# A minibinder against 30S ribosomal protein S8

Let's begin with the surface the binder covers. On our target, 30S ribosomal protein S8, it takes in one face of an arginine-rich helix, the end of a second helix, and a stretch of loop. Charged side chains lie among hydrophobic ones, and the loop offers backbone groups for hydrogen bonding.

Here is the target: MVKEKTKELYDKALKWIYRKKFYGVKAKIEPFEAPKTFQRKQDDSTIAPDITALRNERKSFFDIVLKKEARRRLAGKWRLMQELASRSGGKLYLFTPKGHHAFAERVVEKYGLEANIIRLF

And here is the starting binder, 64 residues with two helices joined by a loop: MSKSKGKMTPAEKRAKEIKRLKDVISLLLENAEEYAENNKNPKDLKKFLLKSAKKVMKKLKKLQ

Every structure and binding effect I describe comes from computation, and none is an experimental finding. We compare each mutant with the parent sequence, meaning the best design up to that point.

## The binder's helices and the loop between them

We start in the first helix, with alanine in place of Val24. The starting design has no reliable placement on the target, so I can't tell you what the valine touches. Here alanine raises predicted binding greatly, and this mutant becomes the parent sequence. Ala24 only grazes the target's Arg79 and Tyr111, so its contacts explain little. Perhaps alanine, which suits a helix better than branched valine does, helps the helix settle against the target.

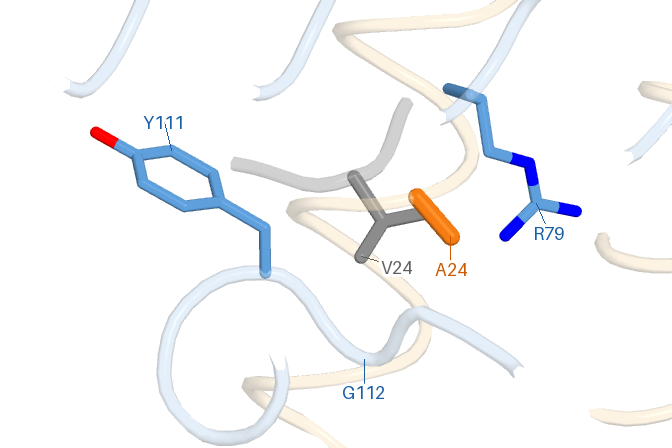
Alanine (orange) in place of the binder's Val24 (gray), with target residues Arg79, Tyr111 and Gly112 in blue. Here and below, any dashes link polar atoms that lie close in one sampled model; the text counts only contacts that most of the models share.

In the second helix, we have leucine in place of Phe48, whose ring rests on the target's Glu83 and Arg87. The substitution is predicted to be binding-neutral, and the parent sequence stays. Leucine lies against the same residues, suggesting that this contact needs no aromatic ring.

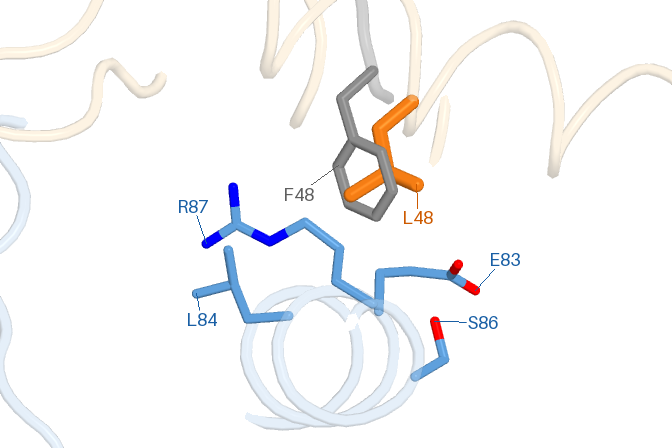
Leucine in place of Phe48, beside target Glu83, Leu84, Ser86 and Arg87.

Now take proline in place of Asn38, a loop residue that hydrogen-bonds to the target's Thr37. Under this substitution, the computed affinity moves upward, and we carry it forward. Proline gives up that bond and nestles against the target's Lys36 and Phe38. Its ring restricts the backbone, which may hold the binder's loop in a useful shape.

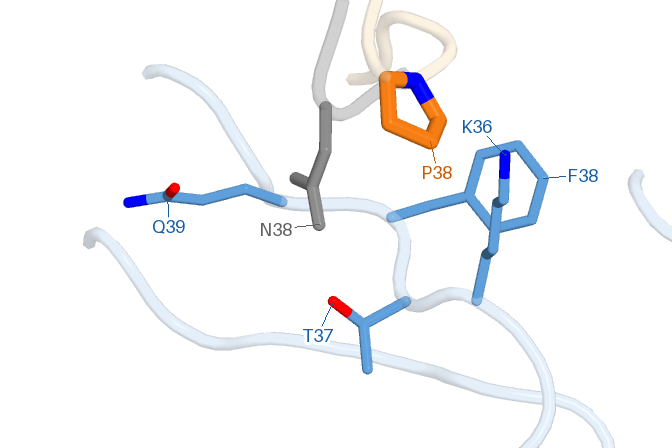
Proline in place of Asn38, alongside the target loop from Lys36 to Gln39.

## Along the target's arginine-rich helix

Consider threonine in place of Leu45, which reaches from the binder's second helix to the target's Leu80. With threonine in place, the modelled binder appears to underperform the parent sequence by a wide margin. Thr45 makes no lasting contact with the target. Elsewhere, binder Arg20 gains a salt bridge to target Glu109, but that apparently cannot repay the loss of leucine packing against leucine.

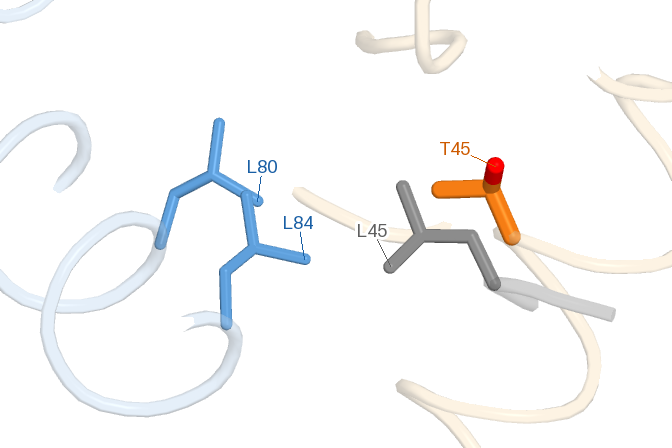
Threonine in place of Leu45, with target Leu80 and Leu84.

On the first helix comes tyrosine in place of Leu28, which sits against the target's Arg79 and Glu83. Here tyrosine sharply lowers predicted binding. The binder no longer has a well-defined position, so we have no new contacts to inspect. My guess is that the rigid ring cannot fit where leucine does.

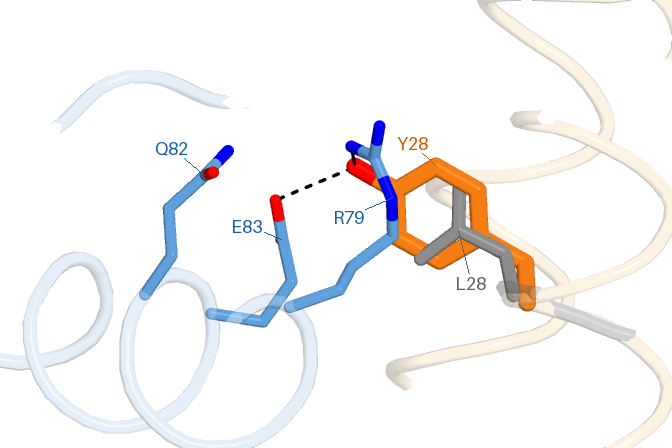
Tyrosine in place of Leu28, with target Arg79, Gln82 and Glu83.

What about tyrosine in place of Leu49, a second-helix residue touching the target's Leu80 and Glu83? This substitution is a large loss for computed binding. Tyrosine keeps those neighbors, but contacts shift elsewhere. The binder gains interactions with the target's loop, while its Lys16 and Arg20 lose contacts with target Glu109 and its Leu28 leaves target Glu83. The extra bulk may tilt the whole binder.

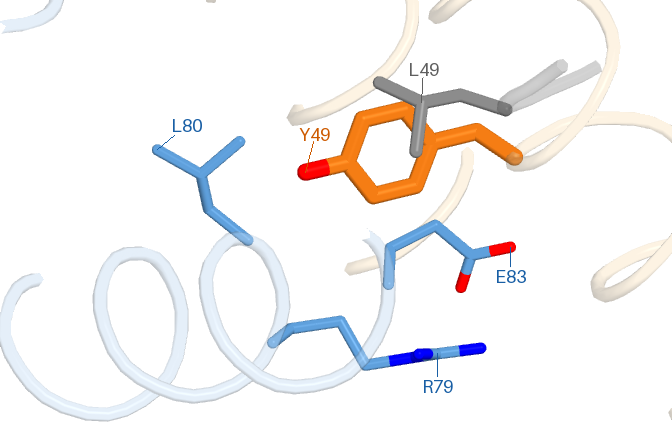
Tyrosine in place of Leu49, near target Arg79, Leu80 and Glu83.

Next is asparagine in place of Glu30, which forms a salt bridge from the first helix to the target's Arg72. Under this substitution, the predicted affinity hardly moves, so we keep glutamate. Asparagine just brushes the arginine. The bridge seems to be worth little, as is common when water competes for the charges.

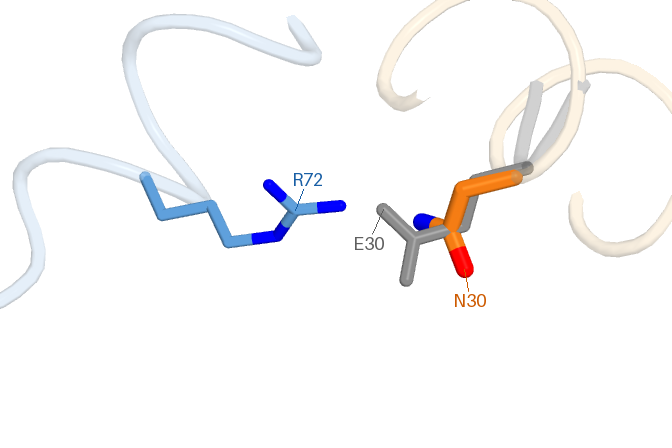
Asparagine in place of Glu30, opposite target Arg72.

We return to the second helix for proline in place of Phe48, the ring lying on target Glu83 and Arg87. With proline in place, the binder is predicted to underperform the parent sequence. Pro48 scarcely reaches Glu83, and the binder's Pro38 loses contact with target Phe38. Since leucine serves here, the likely trouble is proline's short reach and its tendency to distort a helix.

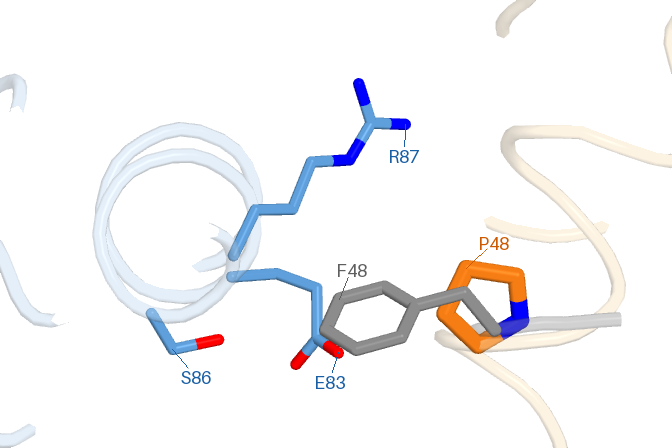
Proline in place of Phe48, with target Glu83, Ser86 and Arg87.

## Facing the target's loop

In the binder's loop we have glutamate in place of Ala36, which lightly touches the target's Phe38, Gln39 and Lys41. Here glutamate keeps modelled binding about steady, and alanine stays. Glu36 leans on target Lys41 and makes a backbone-to-backbone hydrogen bond with target Gln39. So added contacts need not improve a design, perhaps because ordering a flexible, charged side chain has its own cost.

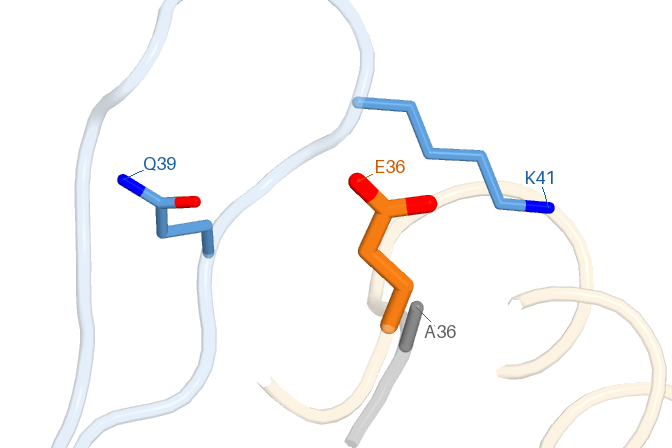
Glutamate in place of Ala36, beside target Gln39 and Lys41.

At the end of the first helix comes lysine in place of Glu34. The glutamate lies against the target's Arg40 and forms a salt bridge with it, while its backbone bonds to that of target Lys41. The substitution is a gain for predicted binding, and it joins the parent sequence. The backbone bond survives, but the salt bridge gives way to positive charges sitting close together. These contacts don't explain the gain.

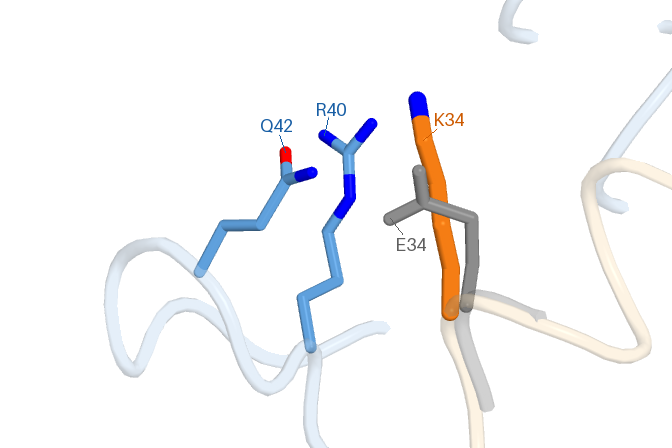
Lysine in place of Glu34, with target Arg40 and Gln42.

## From the first helix into the binder's loop

Back in the first helix, take tryptophan in place of Ala24, which has only glancing contact with target Arg79 and Tyr111. Under tryptophan, the expected affinity moves downward. Yet the ring presses on the target's Arg79 and Glu114 and hydrogen-bonds to its Glu83. Accommodating that bulk may cost more than the contacts return, which fits alanine also being preferred to valine.

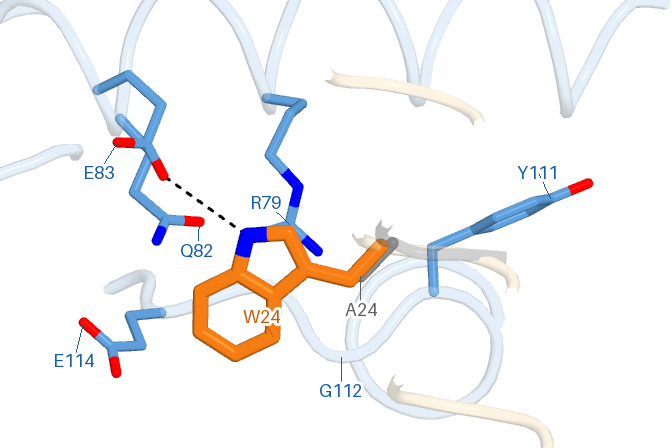
Tryptophan in place of Ala24, among target residues including Arg79, Glu83, Tyr111 and Glu114.

Now consider serine in place of Tyr35, a loop residue whose ring meets the target's Phe38, Arg40, Ile47 and Leu80. With serine in place, the modelled binder appears to fall far short of the parent sequence. It can no longer be placed on the target with confidence. The ring probably anchors the binder between the target's loop and helix, a space that small, polar serine cannot fill.

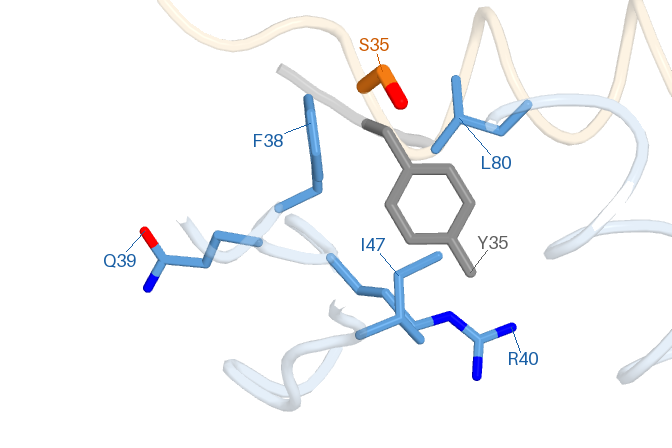
Serine in place of Tyr35, laid onto the parent sequence's pose, with target Phe38, Gln39, Arg40, Ile47 and Leu80.

The next mutant combines tyrosine in place of Lys16, asparagine in place of Asp23, and phenylalanine in place of Tyr35. In the first helix, Lys16 lies against target Glu109 and forms a salt bridge with it, and Asp23 touches target Tyr111. Tyr35 occupies the site we just visited. Here the three substitutions raise predicted binding, and all go forward.

The binder's Tyr16 rests on target Glu109 and hydrogen-bonds to it. Asn23 keeps its contact with target Tyr111 and adds a hydrogen bond to the backbone of target Lys110. Phe35 retains the target's Phe38, Ile47 and Leu80, exchanging Arg40 for Ser45. Elsewhere, binder Leu27 reaches target Gly76, and binder Lys19 is no longer near the like charge of target Lys110. The new hydrogen bonds or the more hydrophobic ring could help, but we can't credit any one substitution.

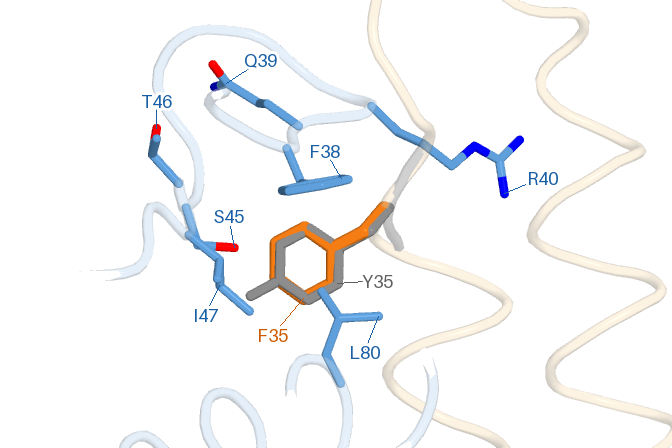
Phenylalanine in place of Tyr35, among target residues including Phe38, Arg40, Ser45, Ile47 and Leu80.

## Around the target's Arg79, Glu83 and Arg87

On the second helix we have tryptophan in place of Phe48, which still covers target Glu83 and Arg87. The substitution is computed to be binding-neutral, so phenylalanine remains. Tryptophan stays against Arg87 and hydrogen-bonds to both the side chain and backbone of Glu83. With leucine, phenylalanine and tryptophan faring alike, a sizable hydrophobic side chain seems to be enough.

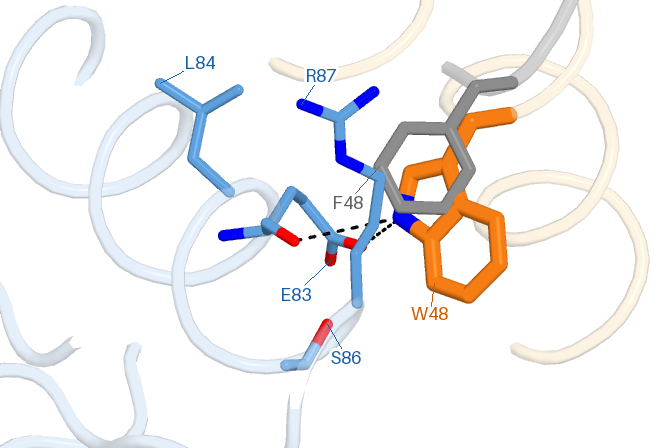
Tryptophan in place of Phe48, beside target Glu83, Leu84, Ser86 and Arg87.

Then there is phenylalanine in place of Leu28, the first-helix residue against target Arg79 and Glu83. Under this substitution, the predicted affinity moves steeply downward. The ring touches the same residues, although binder Arg20 loses its packing against target Glu109. That says little about so large a drop. But tyrosine also fares badly here, so I suspect the size and shape of the ring more than tyrosine's hydroxyl.

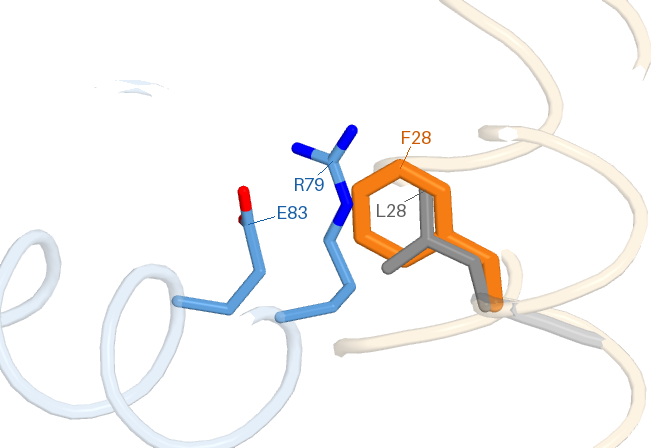
Phenylalanine in place of Leu28, with target Arg79 and Glu83.

In the loop, take methionine in place of Glu37, which lies on the target's Phe38 and forms a salt bridge with its Arg87. With methionine in place, the binder is expected to underperform the parent sequence badly. Methionine keeps the Phe38 contact but cannot make the bridge. The neighboring backbone bonds rearrange, and binder Pro38 leaves target Lys36. The same backbone rearrangement does no apparent harm in the Trp48 mutant, so the lost charge is the likelier cause.

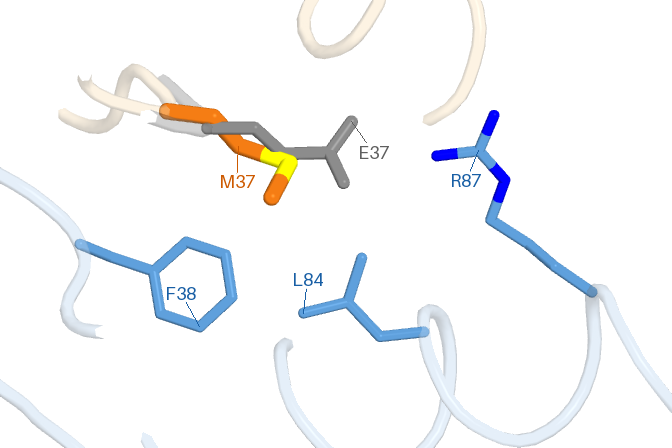
Methionine in place of Glu37, near target Phe38, Leu84 and Arg87.

Now for alanine in place of Leu27, a first-helix residue set among the target's Arg72, Ala75, Gly76, Arg79 and Tyr111. Here alanine lowers computed binding greatly. Of those contacts, only Arg79 remains. The target's small alanine and glycine probably leave a hollow that leucine fills and a lone methyl group cannot.

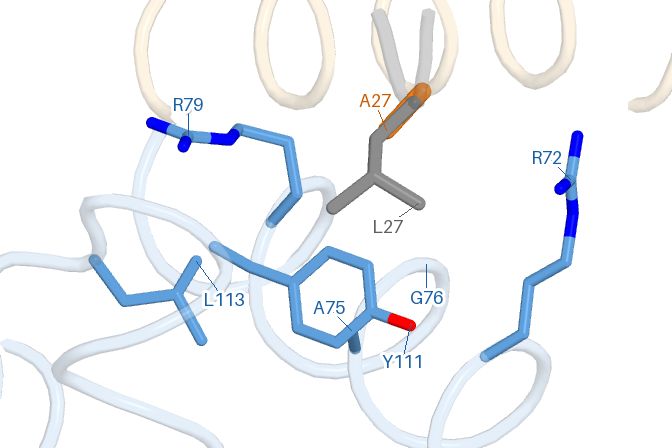
Alanine in place of Leu27, with target Arg72, Ala75, Gly76, Arg79, Tyr111 and Leu113.

## The whole interface

The best design overall is the mutant that brings in Tyr16, Asn23 and Phe35 on top of Ala24, Pro38 and Lys34. Its interface is modelled with confidence, and it is predicted to bind far better than the starting design.

Here is its sequence: MSKSKGKMTPAEKRAYEIKRLKNAISLLLENAEKFAEPNKNPKDLKKFLLKSAKKVMKKLKKLQ

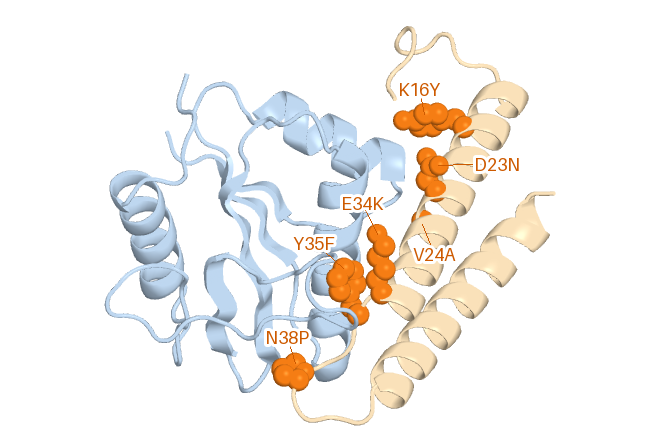
The final complex, with the target in pale blue, the binder in pale orange, and side chains that differ from the start as orange spheres.

So what does this target want? The predictions favor a set of binder leucines along its arginine-rich helix: Leu27 by target Ala75 and Gly76, Leu28 against target Arg79 and Glu83, and Leu45 and Leu49 on target Leu80. In the binder's loop, they favor an aromatic ring at 35, a glutamate at 37 to meet target Arg87, and proline at 38. They also prefer alanine at 24 and, for unclear reasons, lysine at 34. The binder's Tyr16 and Asn23 are supported only as a package with its Phe35.

There is more freedom at binder position 48, where several large hydrophobic side chains serve, and at 30 and 36, where a negative charge seems optional. The predictions steer us away from shrinking Leu27, Leu45 or the ring at 35, from aromatic bulk at 24, 28 or 49, from proline at 48, and from removing the charge at 37.